Designing a nanobody against a tail assembly chaperone

The target was a tail assembly chaperone from Oscillospiraceae, or possibly one domain of it. The site lay almost entirely on helices, with a small contribution from a loop.

Target sequence: MEKLIFDSGIREFQINDNGVLRFNPGDPNVYARLMESGEKIQKVESELLAKAETAISADQEENNGAAMLQLMAEADRKVKEILAWIFGADNDFDKIFAGVNLMAVGANGERVLTNFLSALLPIVQEGAEKCARQQISAATTQAKGNRAQRRAAAKK

Starting nanobody: EVQLVESGGGLVQAGDSLRLSCTASGRLSSLNVVAWFRQAPGKEREFVSVISWSGGRTDYADSVRGRFSISADSAKNTVYLQMNSLKPEDTAVYYCAVGWWAQFLNPGRAESYDHWGQGTQVTVSS

This is the structural model for those sequences.
Amino acid sequence: MEKLIFDSGIREFQINDNGVLRFNPGDPNVYARLMESGEKIQKVESELLAKAETAISADQEENNGAAMLQLMAEADRKVKEILAWIFGADNDFDKIFAGVNLMAVGANGERVLTNFLSALLPIVQEGAEKCARQQISAATTQAKGNRAQRRAAAKK
Amino acid sequence: EVQLVESGGGLVQAGDSLRLSCTASGRLSSLNVVAWFRQAPGKEREFVSVISWSGGRTDYADSVRGRFSISADSAKNTVYLQMNSLKPEDTAVYYCAVGWWAQFLNPGRAESYDHWGQGTQVTVSS
Repeated sequence: MEKLIFDSGIREFQINDNGVLRFNPGDPNVYARLMESGEKIQKVESELLAKAETAISADQEENNGAAMLQLMAEADRKVKEILAWIFGADNDFDKIFAGVNLMAVGANGERVLTNFLSALLPIVQEGAEKCARQQISAATTQAKGNRAQRRAAAKK
Repeated sequence: EVQLVESGGGLVQAGDSLRLSCTASGRLSSLNVVAWFRQAPGKEREFVSVISWSGGRTDYADSVRGRFSISADSAKNTVYLQMNSLKPEDTAVYYCAVGWWAQFLNPGRAESYDHWGQGTQVTVSS
């Protein structure tokens, strides 16, 4: 089987001391899926909280911890699937995070997911800005008229 | 469903300070952002500032950077906009909106915010 080799712009990022995330930070499709992912992730968090409320019982307090842990495991699987949808199915987020539950709380009191996304934001922002500048520059060179500043959102 | 209520608007003189509040009625996700927009009569709605509901990340429009400060109080489910050194051109109806954390990639895109408040009037006399 022959291998077709070309530069796809994919970069590799070591996630803590664990796995490697592979994606192109300047890919407009990654940007679009990130912008669309909010409803999906909010739904997972809302379902977790709603199920926790209905599953947690004052009458059986010793079972509440196990029930909560099982609900968090379900939420973690769903979030890792959403991340794979965003960044590409070749990324196994369970391996990338070495099995860490993304809905669990880290040392700073935030969910692990929130910490990861906050660390990732500058990388995606830089990639998106660079891509937009290159496309605007190419269009300006070939076309005399510049697009309206409002519709030239790519410069951001 | 999240409902947003702005308060704290009023009539002030140029150079004065004013603090706006945006209180949410429902639970906000740690992955939400809250933004302030403003709209002067006859003009388009424009971005003012945005804050992550958690994580402490903020951004500002150039026209207000250094004069305005955004903050959040999760215990009160409230976001504040501290407006210092007010100018007559800051006169507008100020709206708060809730969006998804990825809005930091393009915070001025009003179409992408899910929920909006009713607005509070700020008037700065010369």

All structures and binding effects were predicted from modelled interfaces, and none was measured. Numbering is sequential along each chain and follows no antibody scheme.

The starting binder used all three binding loops. In CDR1, Ser29 and Ser30 hydrogen-bonded to target Glu45 and Thr114, with Leu31 packed nearby. In CDR2, Ser54 and Arg57 met target Glu110 and Leu121. In CDR3, Trp100 hydrogen-bonded to target Ser37 and the Leu34 backbone, while Trp101, Ala102, Phe104 and Leu105 covered a patch including target Leu34, Met35 and Leu121.

Round 1 tried F104L, replacing a ring that rested on target Leu121. With it in place, the binder was predicted to bind better, and it became the running best. Leucine kept the same partner, so the contacts did not explain the gain.

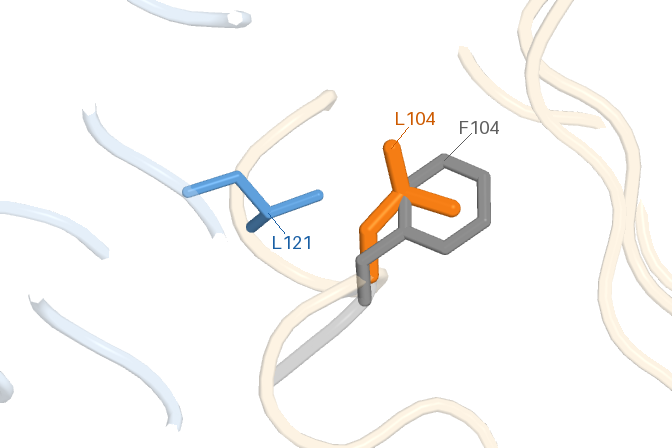
F104L beside target Leu121, with the old side chain gray, the new one orange and the target blue. Only one of the repeated predictions is pictured each time, with dashes for its possible hydrogen bonds; the discussion ignores those that don't recur across predictions.

Round 2 tried L105G, where leucine touched target Tyr31, Leu121, Val124 and Gln125. The modelled interface became far weaker, and leucine stayed. Glycine only grazed target Leu121 and Gln125, probably leaving a nonpolar surface uncovered and loosening the loop.

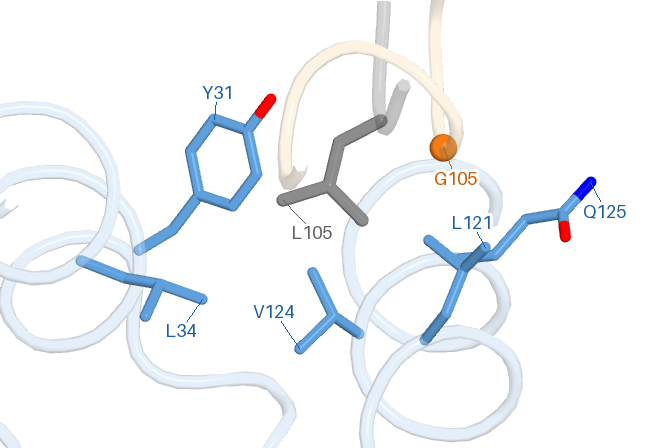
L105G among target Tyr31, Leu121, Val124 and Gln125.

Round 3 tried A102F, where alanine sat against target Met35. The model indicated greatly diminished binding, and the substitution was dropped. Phenylalanine reached target Leu34 as well, and binder Leu31 and Ser54 gained packing, but binder Trp100 lost its hydrogen bond to the Leu34 backbone. The ring may have crowded its own loop.

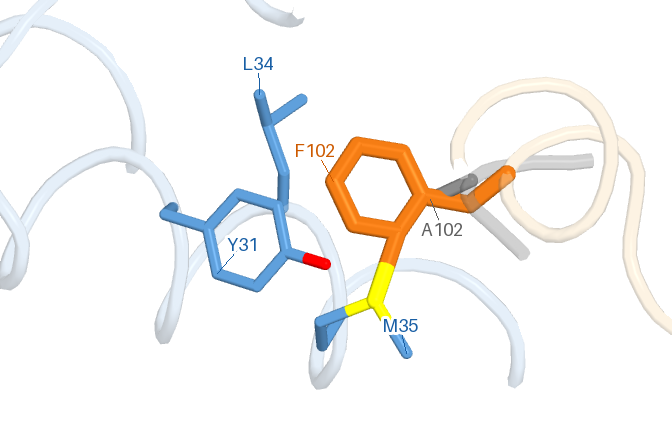
A102F near target Tyr31, Leu34 and Met35.

Round 4 tried S54N/A102P. The serine brushed target Glu110 and Thr114, and the alanine touched Met35. Bearing both substitutions, the binder was expected to bind less strongly and was set aside. Asn54 found no steady partner, Pro102 met target Leu34 and Met35, and binder Leu105 lost target Val124. Proline may have bent CDR3, though neither change was tested alone.

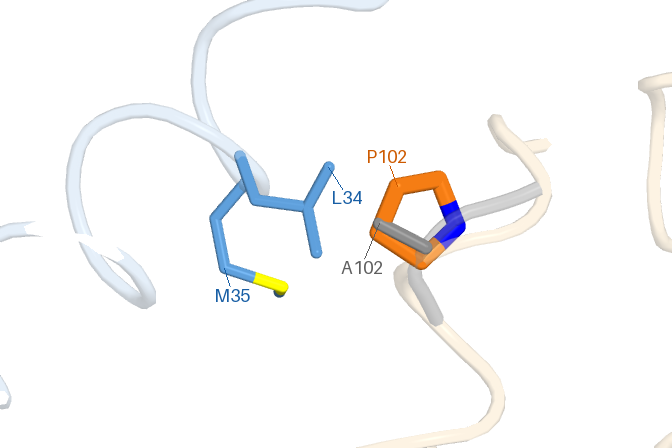
A102P beside target Leu34 and Met35.

Round 5 tried R57F/N106F. The arginine lay against target Ser118 and Leu121, hydrogen-bonding to the Ser118 backbone, while the asparagine scarcely reached target Tyr31. The predicted effect was to strengthen binding, and both entered the running best. Phe57 retained only target Leu121, whereas Phe106 spread across target Tyr31, Ala128, Glu129 and Ala132. That wider coverage could explain the gain, but the round did not separate the substitutions.

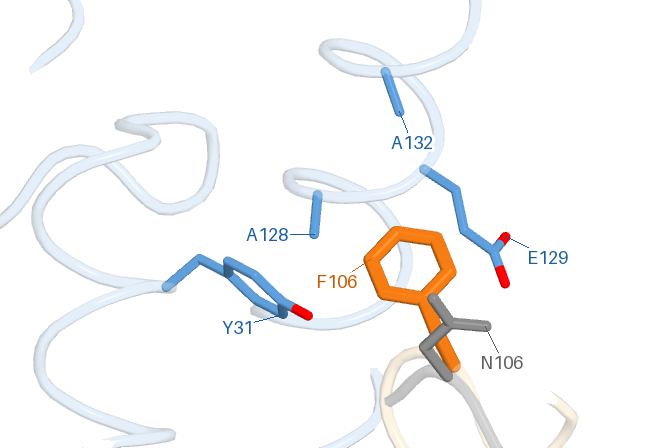
N106F with target Tyr31, Ala128, Glu129 and Ala132.

Round 6 tried F57V/W101L/S112W. Phe57 touched target Leu121, Trp101 covered target Leu34, Leu117 and Leu121, and Ser112 skimmed target Met35. With these in place, the binder was predicted to bind worse, and none was kept. Trp112 settled on target Met35, but Val57 had no stable contact and Leu101 held only target Leu121. Hydrogen bonds to target Ser37 and Gln125 also disappeared. These losses apparently outweighed packing gained elsewhere.

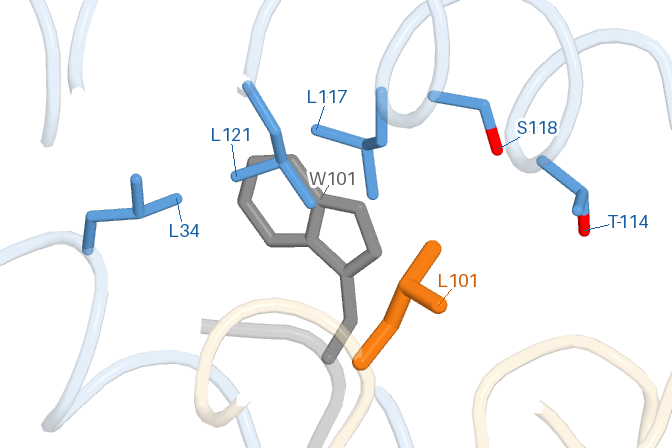
W101L near target Leu34, Leu117 and Leu121.

Round 7 tried A102F on the newer running best, where alanine touched target Leu34 and Met35. The computed interface became much weaker, and alanine stayed. Phenylalanine had the same partners, while binder Trp100 lost its hydrogen bond to target Leu34, and the binder's Leu104 backbone lost its bond to target Gln125. Crowding again seemed likely.

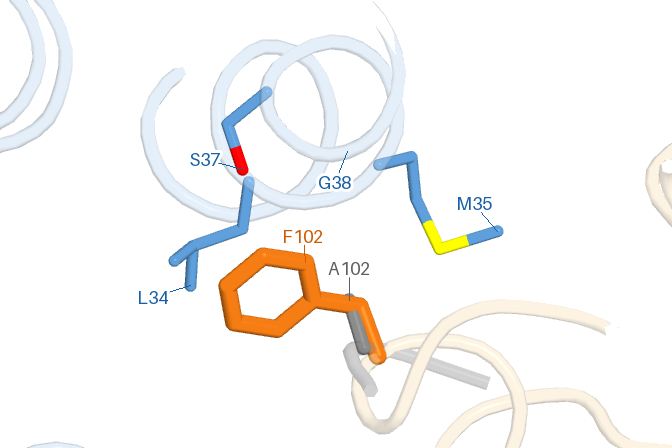
A102F beside target Leu34, Met35, Ser37 and Gly38.

Round 8 tried W101L/A102F/L105I. On the target, the tryptophan touched Leu34, Leu117 and Leu121; the alanine, Leu34 and Met35; and the leucine, Tyr31, Leu121, Val124 and Gln125. According to the model, the combination likely enhanced binding, and it became the running best.

Leu101 kept only target Leu117, and Ile105 released target Leu121. Phe102 now lay on target Leu34, Leu117 and Leu121, the former partners of Trp101. Binder Phe57 and Trp100 also gained packing on target Ser118 and Leu117, respectively. The changed neighbors probably made room for the ring, illustrating how a substitution that fails alone can belong to a favorable combination.

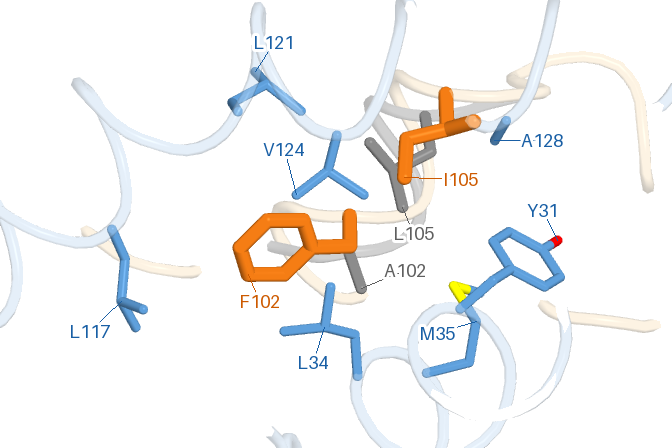
L105I and A102F among target Tyr31, Leu34, Leu117, Leu121 and Val124.

Round 9 tried L31Q in CDR1, where leucine contacted target Leu113, Thr114 and Leu117. Bearing glutamine, the binder was expected to bind less strongly, so leucine remained. Gln31 hydrogen-bonded to target Thr114 but left both leucines, suggesting that a polar bond did not repay the lost hydrophobic packing.

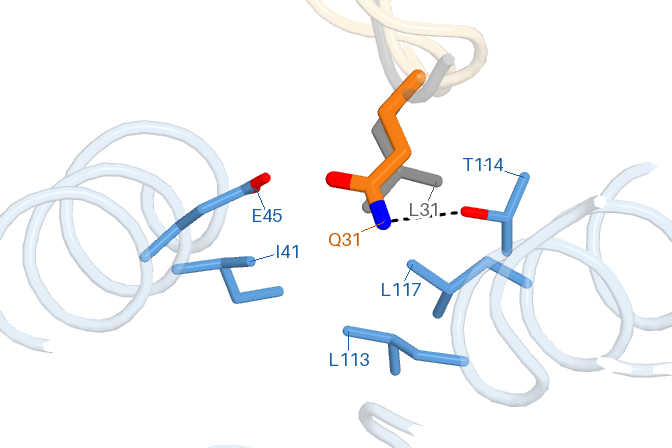
L31Q near target Leu113, Thr114 and Leu117.

Round 10 tried L31V/S54L/F102Y. Leu31 touched target Leu113, Thr114 and Leu117, Ser54 grazed target Glu110, and Phe102 covered target Leu34, Leu117 and Leu121. The predicted effect was to weaken binding, and the set was dropped. Leu54 rested on target Glu110, and Tyr102 added packing and hydrogen bonds to the target backbone at Leu117 and Leu121. However, the shorter Val31 hardly reached the target, and binder Trp100 lost its Met35 contact and Ser37 hydrogen bond, which may have cost more.

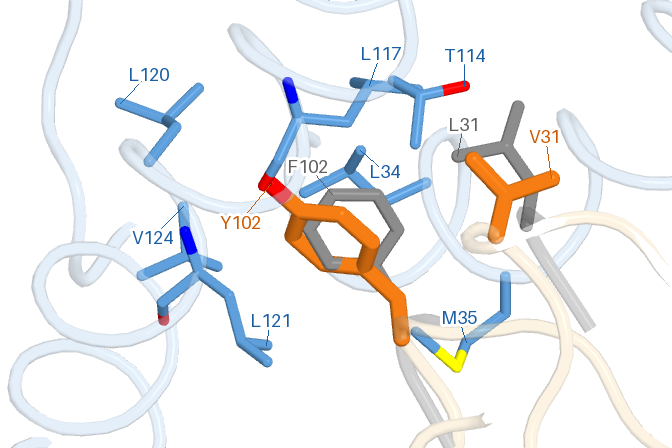
F102Y and L31V with target Leu34, Thr114, Leu117 and Leu121.

Round 11 tried R27D/F106I. Arg27, in CDR1, brushed target Leu49, and Phe106 lay on target Tyr31, Ala128 and Glu129. With this pair, the binder was predicted to bind worse, and the running best stood. Asp27 made no lasting contact, Ile106 kept only target Tyr31, and binder Trp100 lost its bond to target Ser37. Either substitution could have contributed.

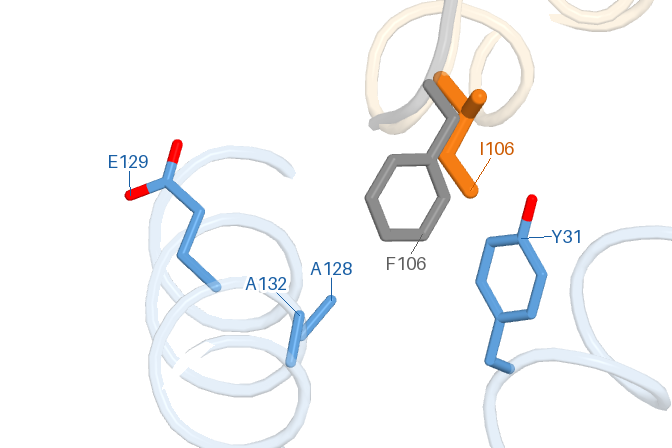
F106I beside target Tyr31, Ala128 and Glu129.

Round 12 tried F106L alone, replacing the same ring on target Tyr31, Ala128 and Glu129. The modelled interface became weaker, and phenylalanine stayed. Leucine touched only target Tyr31, so hydrophobicity without the ring's reach seemed insufficient.

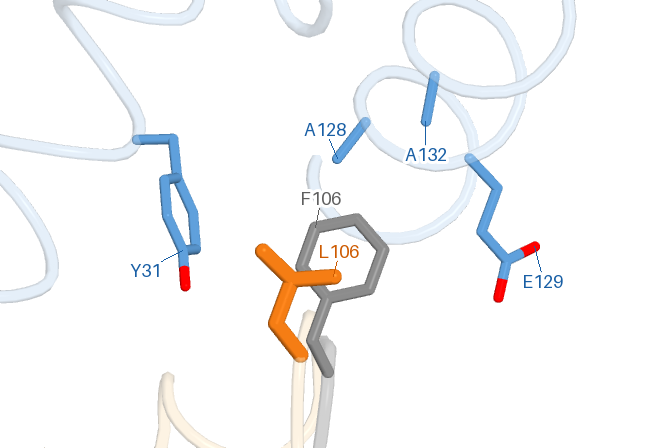
F106L beside target Tyr31, Ala128 and Glu129.

Round 13 tried S30Q/I105F. The serine hydrogen-bonded to target Thr114, and the isoleucine contacted target Tyr31, Val124 and Gln125. The model pointed to sharply diminished binding, and both were discarded. Gln30 traded the hydrogen bond for contact with target Arg111, while Phe105 shifted onto target Leu34, Leu121 and Val124. Binder Trp100 and Gln103 also lost contacts. The new ring may have competed with binder Phe102, though the CDR1 change could also have mattered.

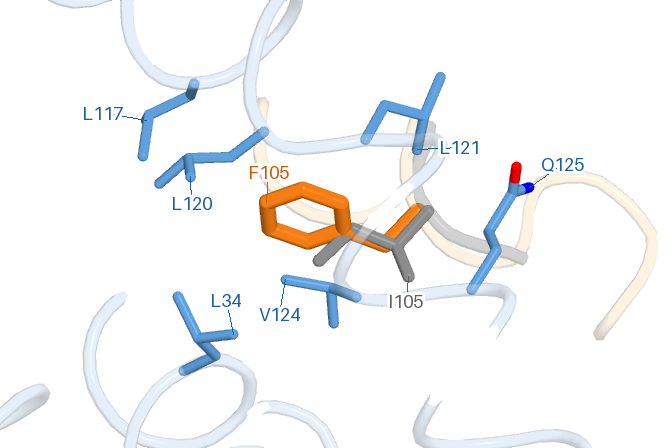
I105F near target Leu34, Leu121 and Val124, with the old binder overlaid on the new pose.

Round 14 tried F102L/F106L. The first ring touched target Leu34, Leu117 and Leu121, and the second Tyr31, Ala128 and Glu129. Bearing both leucines, the binder was expected to bind far less strongly and was not kept. Leu102 lost target Leu121, and Leu106 held only target Tyr31. The drop exceeded that for F106L alone, suggesting that the ring at binder position 102 mattered too.

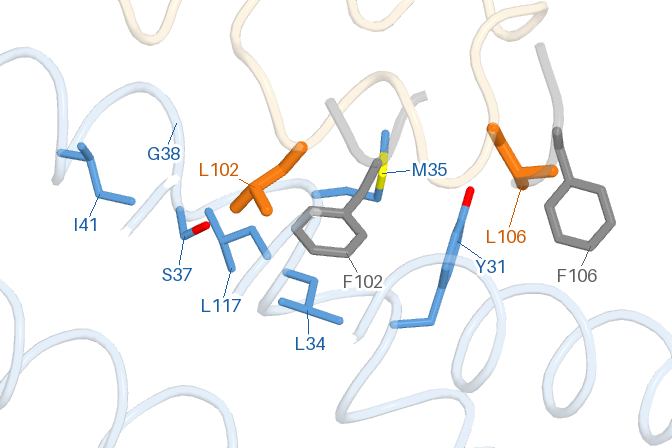
F102L and F106L among target Tyr31, Leu34 and Leu117.

Round 15 tried S54G/L101D. The serine skimmed target Glu110, and the leucine rested on target Leu117. The computed effect was to weaken binding severely, and the pair was rejected. The binder could not be placed reliably, leaving no contacts to interpret. A charge against nonpolar surface was a plausible cause, although glycine's role remained unknown.

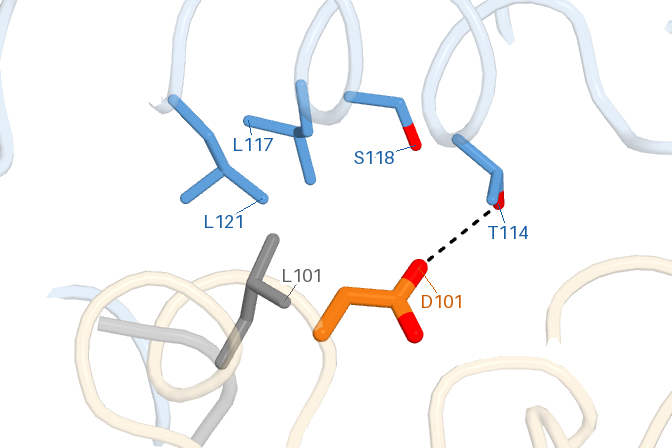
L101D near target Thr114, Leu117, Ser118 and Leu121.

Round 16 tried F106T, where the ring spanned target Tyr31, Ala128 and Glu129. With threonine in place, the binder was predicted to bind worse, and phenylalanine remained. Thr106 hydrogen-bonded to target Tyr31 but lost the ring's packing, and bonds to target Ser37 and Gln125 vanished elsewhere. A small polar group apparently could not replace a broad aromatic face.

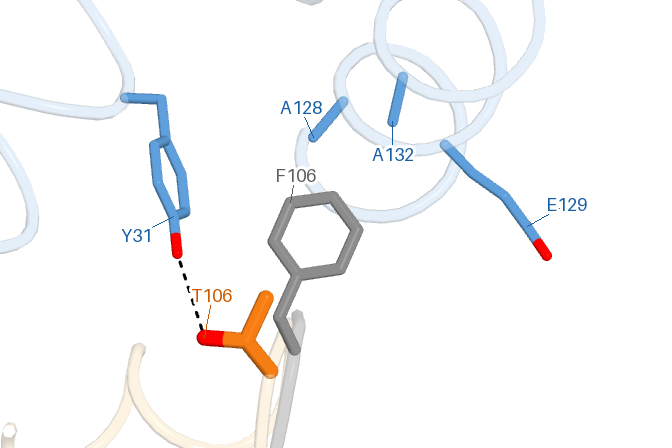
F106T beside target Tyr31, Ala128 and Glu129.

The overall best came from round 8 and carried R57F/W101L/A102F/F104L/L105I/N106F. It was predicted to bind far better than the start, with a confidently modelled interface.

Final sequence: EVQLVESGGGLVQAGDSLRLSCTASGRLSSLNVVAWFRQAPGKEREFVSVISWSGGFTDYADSVRGRFSISADSAKNTVYLQMNSLKPEDTAVYYCAVGWLFQLIFPGRAESYDHWGQGTQVTVSS

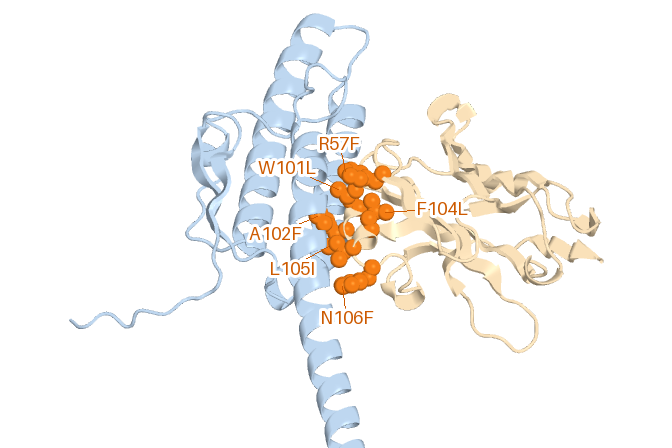
The final complex, with the target pale blue, the binder pale orange and side chains differing from the start as orange spheres.

Overall, the predictions favored a closely fitted hydrophobic CDR3. Binder Phe102 covered target Leu34, Leu117 and Leu121, but was favored only alongside Leu101 and Ile105. Position 104 preferred leucine to phenylalanine, 105 suited a branched aliphatic chain against target Tyr31 and Val124, and 106 did best with a ring reaching from target Tyr31 to Glu129. Binder Trp100 was never varied, but its hydrogen bonds to target Leu34 and Ser37 were often disrupted in poorer designs. Outside CDR3, the favored binder kept Ser30 bonded to target Thr114, Leu31 on target Leu113 and Leu117, and Phe57 on target Ser118 and Leu121.

The predictions argued against adding bulk without making room, shrinking binder positions 105 or 106, and trading nonpolar packing for an isolated hydrogen bond. More tentatively, they disfavored a ring at 105 and a charge at 101.